User: The target is a DUF3781 domain-containing protein from Lactobacillaceae.

Target sequence: MDLAQISQRVSYTELVYQRVNKKLNIELSKPAIEALVQAVLSDATTTIERRGKNYYVSSVTRQVQLVVNAGNFRLITVNKL

Starting nanobody: QVQLQESGGGLVQAGGSLRLSCTTSGFDSRRYVISWFRQAPGEEREFVGEIVWGVGLTRYADSVKGRFTISRDNAKNTFYLQMNSLKTEDTAVYYCARGRGEDSGYSPEGYDPWGQGTQVTVSS

Computed backbone of the complex, before any changes:
């Protein structure tokens, strides 16, 4: 499993930005959300687990988990840890 | 009432250090970006750096990267700008502001409210 591959390929639909803000209870712009995703993917302590068709990418340090489709690398949602 | 207030400005010799504070009230600062800007006389307001506290994300302008650090205290109502290796070109009024993170150009319209500013003067 390769976090660098996800970092290079992750993509965003228009609705996912609103979902991230809602799920994390924050008010970030699209570029800031994308920067957050890249920070999680580059964090040395980040772990990754595949569950069904998605990767679950977790940063305990940042208290954020990304859910990324393993087939097309779309960010599906995030969870607050 | 939503407020930010800067403090800690002053006169410092080149090569020195200074720590600015931004005290917030009236909103949940975890939900927003807290950004630092500066403005020298006759110049436009310039982005310095920002923090998204709730997720531990920081960003810095290239001109200050490696010299300035943004942090937050445990009480969760004060943000700091630690400025090291100061240069005369760092002389400016420094502002903190609430925003949503980078949009194209770091336009001042993307931030509300702003603090009143604190003067930093770096002498040679």
């Amino acid at each position: 499993m390769d976090l660098a591959q996800i970092s290079q390929r992750v993509s965003y639909t228009e609705l996912v930005y609103q979902r991230v803000n809602k799920k994390l209870n924050i008010e970030l712009s699209k570029p800031a959300i994308e920067a957050l995703v890249q920070a999680v993917l580059s964090d040395a302590t980040t772990t990754i687990e595949r569950r069904g068709k998605n990767y679950y990418v977790s940063s305990v340090t940042r208290q954020v988990q990304l859910v990324v489709n393993a087939g097309n690398f779309r960010l599906i949602t995030v969870n607050k840890l | 009432q939503v407020q930010l207030q800067e403090s800690g400005g002053g006169l410092v010799q080149a090569g020195g250090s200074l720590r600015l504070s931004c005290t917030t009230s009236g909103f949940d600062s975890r939900r927003y970006v807290i950004s630092w800007f500066r403005q020298a006389p006759g110049e436009e307001r310039e982005f310095v750096g920002e923090i998204v506290w709730g997720v531990g994300l920081t960003r810095y302008a290239d001109s200050v990267k490696g010299r300035f650090t943004i942090s937050r205290d445990n009480a969760k109502n004060t943000f700091y700008l630690q400025m090291n290796s100061l240069k005369t070109e760092d002389t400016a009024v420094y502002y903190c502001a609430r925003g949503r993170g980078e949009d194209s150009g770091y336009s001042p319209e993307g931030y509300d409210p702003w603090g009143q500013g604190t003067q930093v003067t770096v002498s040679s």

Every structure and outcome here comes from computational prediction, with no measurement of binding.

Numbering sequentially along each chain, what happens on mutating the binder's arginine 31 to tyrosine?

Advisor: Predicted affinity decreases sharply. Arg31, in the CDR1 loop, hydrogen-bonds to target Asn25 and holds target Glu27 through a salt bridge and a backbone hydrogen bond. With tyrosine, no reliable binding pose emerges, plausibly because a neutral ring cannot replace that charge pairing. The starting nanobody remains the working design.

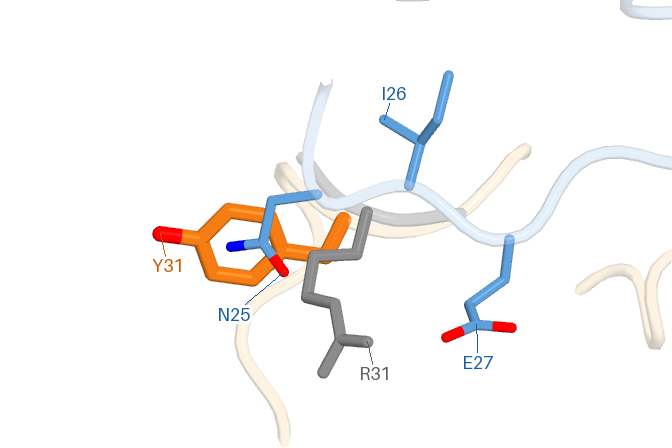
Arginine 31 (gray) to tyrosine (orange), overlaid on the earlier pose beside target Asn25, Ile26 and Glu27 (blue). These views use one predicted model apiece and draw its polar contacts as dashes; some don't hold up in repeat predictions, and the text doesn't count them.

User: What about tyrosine 32 to isoleucine, valine 55 to leucine, leucine 57 to histidine and arginine 100 to lysine?

Advisor: This variant is predicted to bind much worse and is dropped. In the working design, Tyr32 and Arg100 rest against target Glu27, while Val55 and Leu57 in CDR2 cover target Leu36. The variant cannot be placed with confidence. Polar histidine may suit that hydrophobic patch poorly, but no single mutation can be blamed.

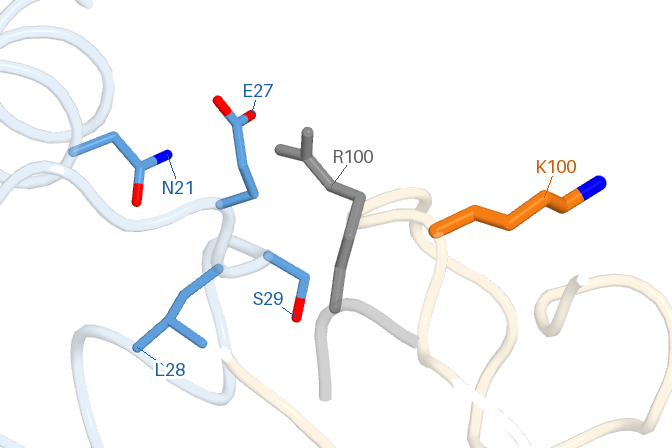
Arginine 100 to lysine, overlaid on the earlier pose near target Glu27, Leu28 and Ser29.

User: And arginine 30 to serine, arginine 100 to lysine, glutamate 102 to proline and serine 107 to asparagine?

Advisor: Predicted affinity increases, and this becomes the working design. The pose shifts. In CDR3, position 100 gives up its salt bridge to target Glu27 and its hydrogen bonds to Leu28 and Ser29. However, where Glu102 only grazed target Ser29, Pro102 lies against target Lys30 and forms a backbone hydrogen bond with it.

Binder Val33 also gains contact with target Leu28, and binder Arg59 with target Pro31 and Ala35. Positions 30 and 107 stay peripheral. Proline may stiffen the loop in a useful shape, though its effect is not isolated.

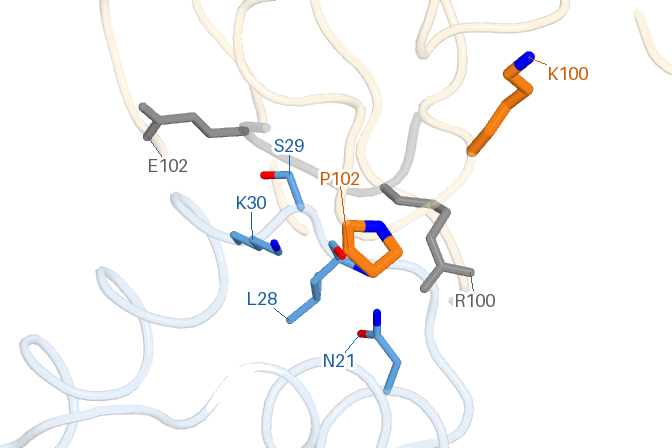
Arginine 100 to lysine and glutamate 102 to proline near target Leu28, Ser29 and Lys30, with the old binder overlaid on the new pose.

User: How do arginine 31 to asparagine, tyrosine 32 to phenylalanine, valine 33 to threonine and leucine 57 to phenylalanine fare?

Advisor: Together they are predicted to be very damaging, and none is kept. The original residues touch the target loop at Asn25, Glu27 and Leu28 and the helix at Ala32, Ala35 and Leu36. The variant has no dependable pose. One possible cause is that asparagine lacks the reach and charge for Arg31's salt bridge.

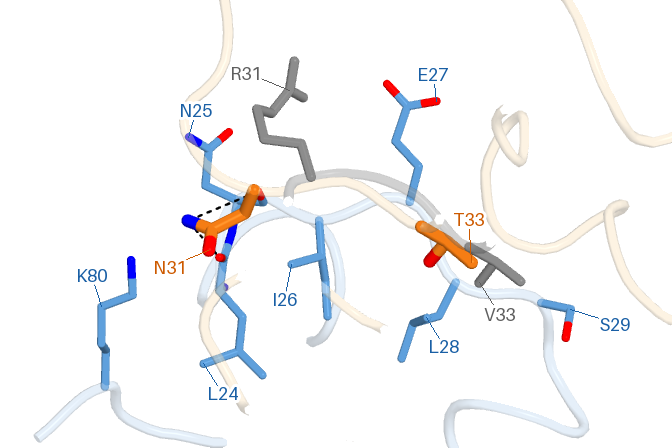
Arginine 31 to asparagine and valine 33 to threonine, with target Asn25, Glu27 and Leu28.

User: What follows from arginine 59 to asparagine with proline 102 to asparagine?

Advisor: Predicted affinity decreases greatly, so the working design stands. Arg59 lies against target Pro31 and Ala35, and Pro102 against target Lys30, whereas the variant yields no convincing complex. Asparagine offers neither arginine's length nor proline's rigidity, and either loss could matter.

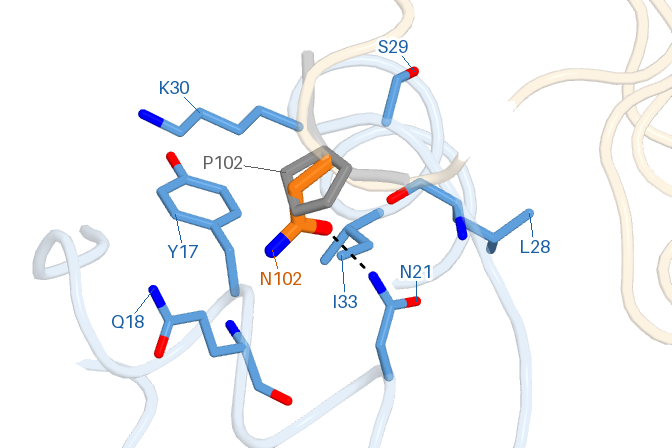
Proline 102 to asparagine, with target Tyr17, Ser29 and Lys30.

User: What does tyrosine 32 to histidine do?

Advisor: It is predicted to be tolerated, with about the same outcome, and is not carried forward. Histidine leans on target Glu27 just as tyrosine does, suggesting that one flat ring can stand in for the other.

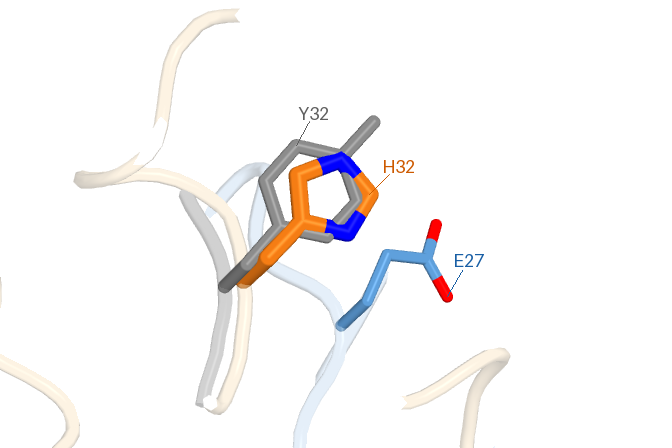
Tyrosine 32 to histidine beside target Glu27.

User: How about glycine 54 to serine with lysine 100 to arginine?

Advisor: The pair is predicted to be advantageous and enters the working design. Gly54 in CDR2 had no consistent contact, while Ser54 brushes target Ile26 and Arg62. The restored Arg100 only skims target Glu27, as lysine did, without recovering its salt bridge. These faint contacts do not clearly explain the gain.

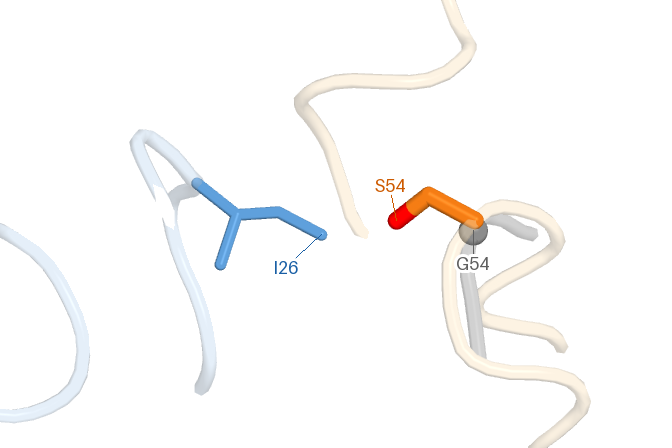
Glycine 54 to serine beside target Ile26.

User: What about tyrosine 32 to arginine, glycine 56 to glutamine, proline 102 to glutamate and serine 104 to threonine?

Advisor: The variant is predicted to bind far worse and is set aside. Arg32 adds a salt bridge to target Glu27, and Gln56 keeps the backbone hydrogen bond to target Arg62. But Glu102 loses proline's hold on target Lys30, and Thr104 no longer grazes target Ser29.

Binder Leu57 also leaves target Ala32, and binder Arg59 and Tyr106 leave target Pro31, which binder Asp103 now meets. The new contacts apparently cannot offset these losses.

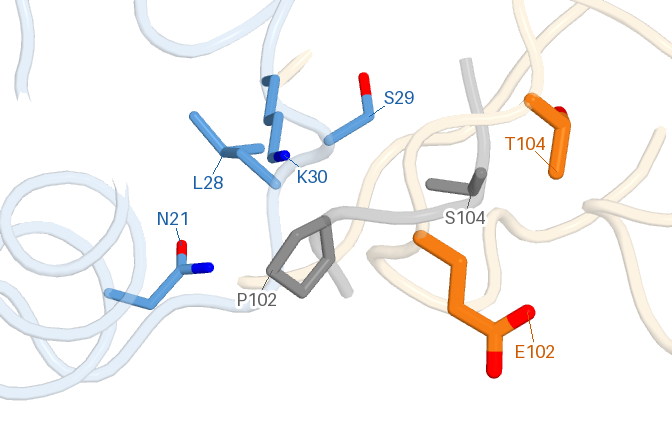
Proline 102 to glutamate and serine 104 to threonine, with target Asn21, Ser29 and Lys30.

User: And glycine 101 to tyrosine?

Advisor: Predicted affinity decreases steeply, so glycine stays. This CDR3 residue lightly touches target Asn21, Glu27, Leu28 and Ser29. With tyrosine the binder finds no clear placement, probably because there is too little room for a ring.

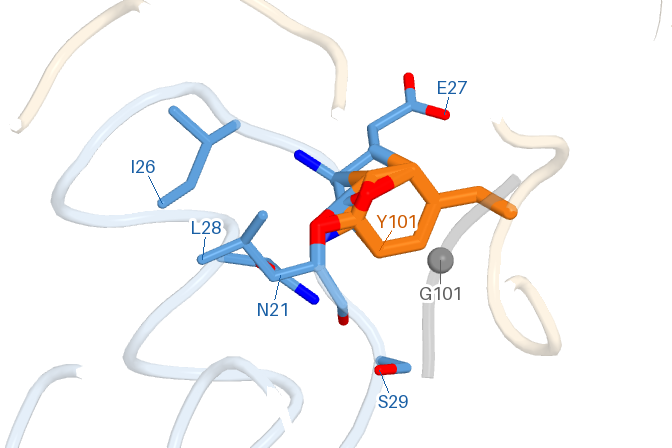
Glycine 101 to tyrosine among target Asn21, Glu27, Leu28 and Ser29.

User: What comes of tyrosine 32 to arginine, valine 33 to arginine, arginine 59 to glutamate and glycine 101 to leucine?

Advisor: This set is predicted to be severely damaging and is discarded. Tyr32, Val33 and Gly101 normally sit by the target's Glu27 and Leu28, and Arg59 by its Pro31 and Ala35. No trustworthy pose remains. Charge beside hydrophobic Leu28 and crowding at binder position 101 are both plausible contributors.

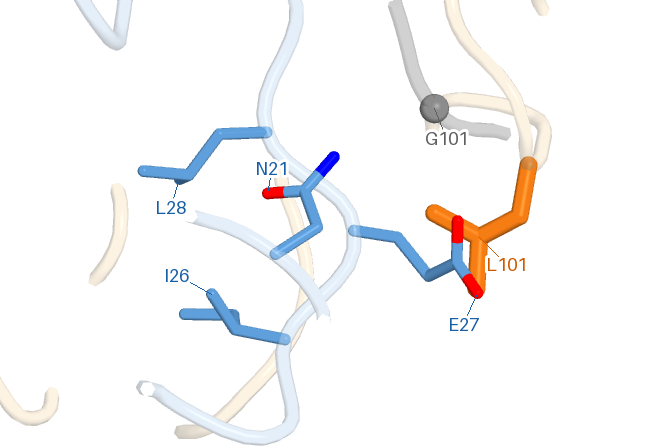
Glycine 101 to leucine, overlaid on the earlier pose near target Asn21, Glu27 and Leu28.

User: How about valine 55 to arginine, glycine 99 to lysine, proline 102 to serine and serine 104 to arginine?

Advisor: Predicted affinity decreases markedly, leaving the working design unchanged. Val55 and Pro102 rest on target Leu36 and Lys30 respectively, while Gly99 and Ser104 skim the target loop. The variant's placement is uncertain. Three long, positive side chains may be hard to accommodate, and serine may loosen CDR3.

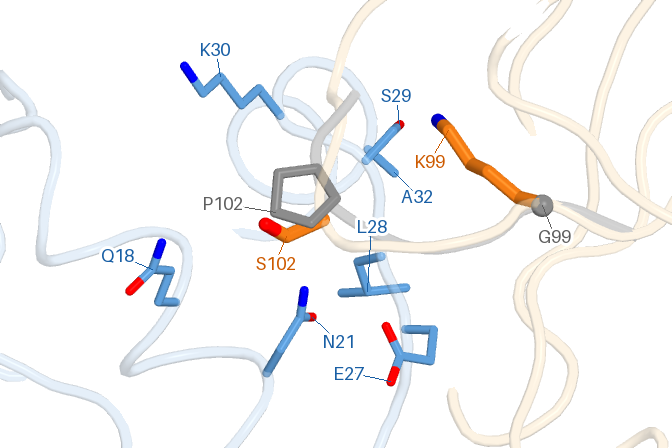
Proline 102 to serine and glycine 99 to lysine, overlaid on the earlier pose near target Glu27, Ser29 and Lys30.

User: What happens with glycine 105 to threonine and tyrosine 106 to phenylalanine?

Advisor: The nanobody is predicted to bind much worse, so neither is kept. In CDR3, Gly105 grazes target Ser29 and Pro31, and Tyr106 sits against that proline. Neither replacement holds a steady contact. Phenylalanine retains the ring, so the cause may be the missing hydroxyl or a loop reshaped by threonine.

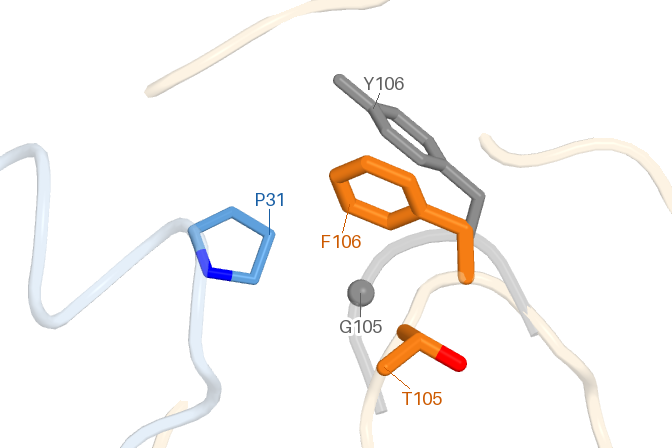
Glycine 105 to threonine and tyrosine 106 to phenylalanine near target Pro31, with the old binder overlaid on the new pose.

User: What does tyrosine 32 to arginine do alone?

Advisor: It is predicted to be highly damaging and is not adopted. Tyrosine touches target Glu27, and although arginine would complement that residue's charge, the complex can no longer be modelled reliably. The contacts do not show why.

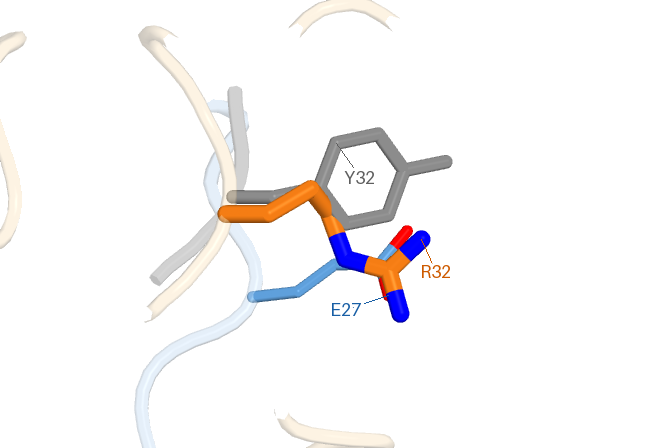
Tyrosine 32 to arginine beside target Glu27.

User: And valine 33 to tyrosine?

Advisor: A large decrease in affinity is predicted, so valine stays. This CDR1 residue makes a compact hydrophobic contact with target Leu28. Tyrosine gives no well-defined pose, suggesting that its ring is too large for the space.

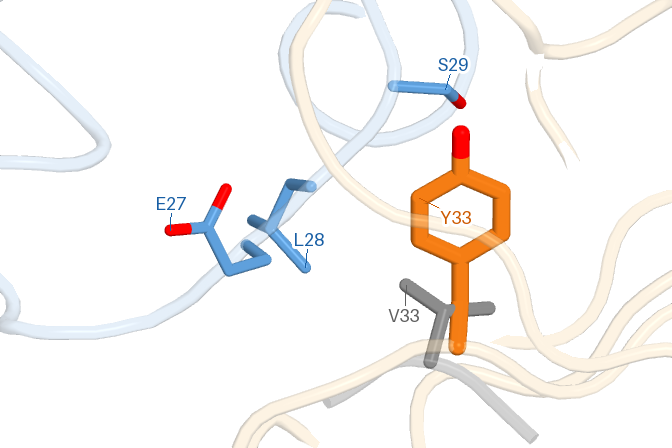
Valine 33 to tyrosine, with target Glu27, Leu28 and Ser29.

User: What about tyrosine 32 to aspartate?

Advisor: Predicted affinity increases greatly, and Asp32 joins the working design. Tyrosine's contact with target Glu27 disappears and aspartate finds no lasting partner on the target, while binder Arg59 gains contact with target Ala32.

That hardly explains so large a gain. With histidine tolerated and arginine damaging, charge here may influence the binder's own loops, perhaps through neighbouring Arg31, but this is only an inference.

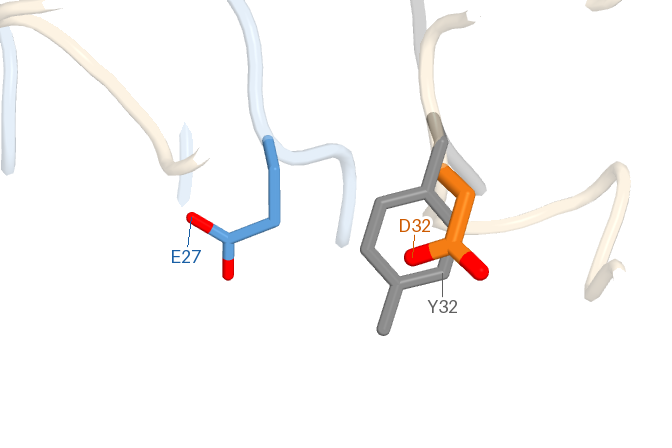
Tyrosine 32 to aspartate beside target Glu27.

User: How do serine 54 to isoleucine and proline 102 to valine fare?

Advisor: They are predicted to be strongly damaging and are left out. Ser54 brushes target Ile26 and Arg62, and Pro102 now nestles against target Tyr17 as well as Lys30, keeping its backbone hydrogen bond. The variant has no credible pose. Valine may lack the backbone constraint of proline, or isoleucine may crowd its neighbours.

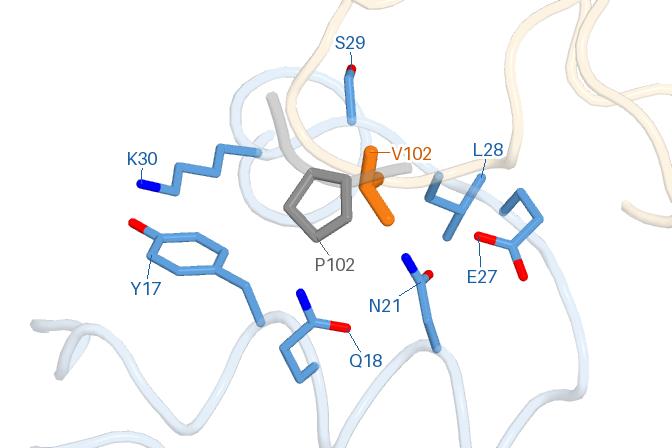
Proline 102 to valine, overlaid on the earlier pose near target Tyr17 and Lys30.

User: And serine 30 to tyrosine, arginine 31 to threonine, glycine 56 to asparagine and leucine 57 to tryptophan?

Advisor: This variant is predicted to bind far worse and is not retained. Ser30 and Arg31 sit by target Asn25, Gly56 hydrogen-bonds through its backbone to target Arg62, and Leu57 fits against target Ala32, Ala35 and Leu36. After mutation, the binding mode is unresolved. Threonine cannot replace Arg31's salt bridge and tryptophan may overfill the helix patch, though the effects cannot be separated.

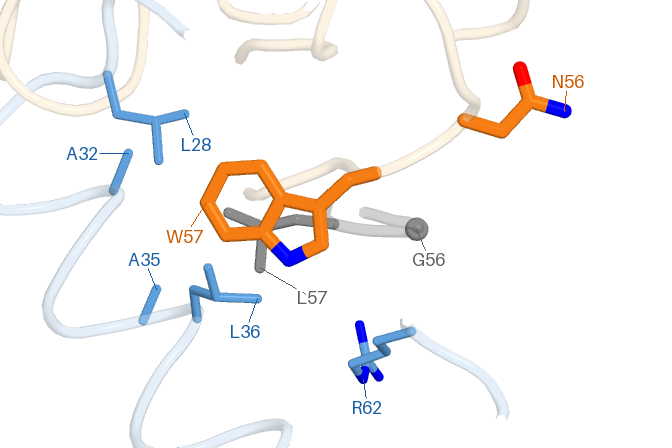
Leucine 57 to tryptophan and glycine 56 to asparagine, overlaid on the earlier pose near target Ala32, Ala35, Leu36 and Arg62.

User: Which design comes out best, and what does this target want from a binder?

Advisor: The best is the current working design: QVQLQESGGGLVQAGGSLRLSCTTSGFDSSRDVISWFRQAPGEEREFVGEIVWSVGLTRYADSVKGRFTISRDNAKNTFYLQMNSLKTEDTAVYYCARGRGPDSGYNPEGYDPWGQGTQVTVSS

It carries arginine 30 to serine, tyrosine 32 to aspartate, glycine 54 to serine, glutamate 102 to proline and serine 107 to asparagine. It is predicted to bind far better than the starting nanobody, with a confidently modelled interface.

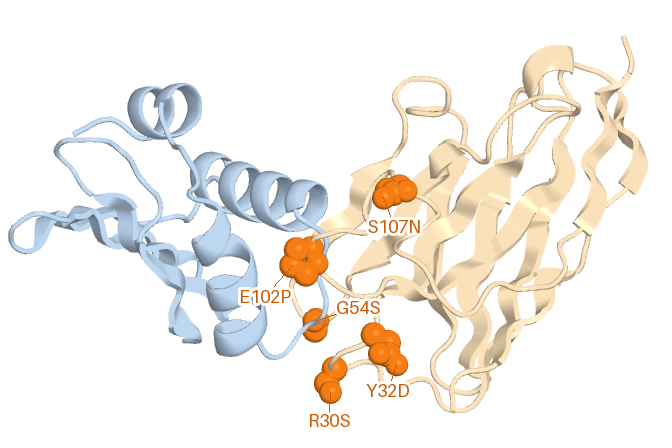
The whole final complex, with the target pale blue, the binder pale orange and side chains that differ from the start as orange spheres.

The predictions favor a binder that engages the target's loop from Asn25 to Ser29 and the helix after it with all three CDRs. In CDR1, they favor arginine at 31, whose long, positive side chain reaches target Asn25 and Glu27. They also favor compact valine at 33 and aspartate at 32, even though that aspartate makes no steady target contact.

In CDR2, the favored surface is made of modest hydrophobic side chains, with Val52 on target Leu28, Val55 on target Leu36, and Leu57 across target Ala32, Ala35 and Leu36. The backbone of binder residues 55 and 56 hydrogen-bonds to target Arg62, and the long Arg59 lies along the helix. In CDR3, the predictions favor glycine at 101, proline at 102 against target Tyr17 and Lys30, and tyrosine at 106 against target Pro31. The preferences in CDR2 and at 102 and 106 are less certain, since they rest on contacts and combined mutations.

The predictions argue against replacing Arg31 or Pro102, putting bulky rings at 33 or 101, and placing arginine at 32 merely because a target glutamate is nearby.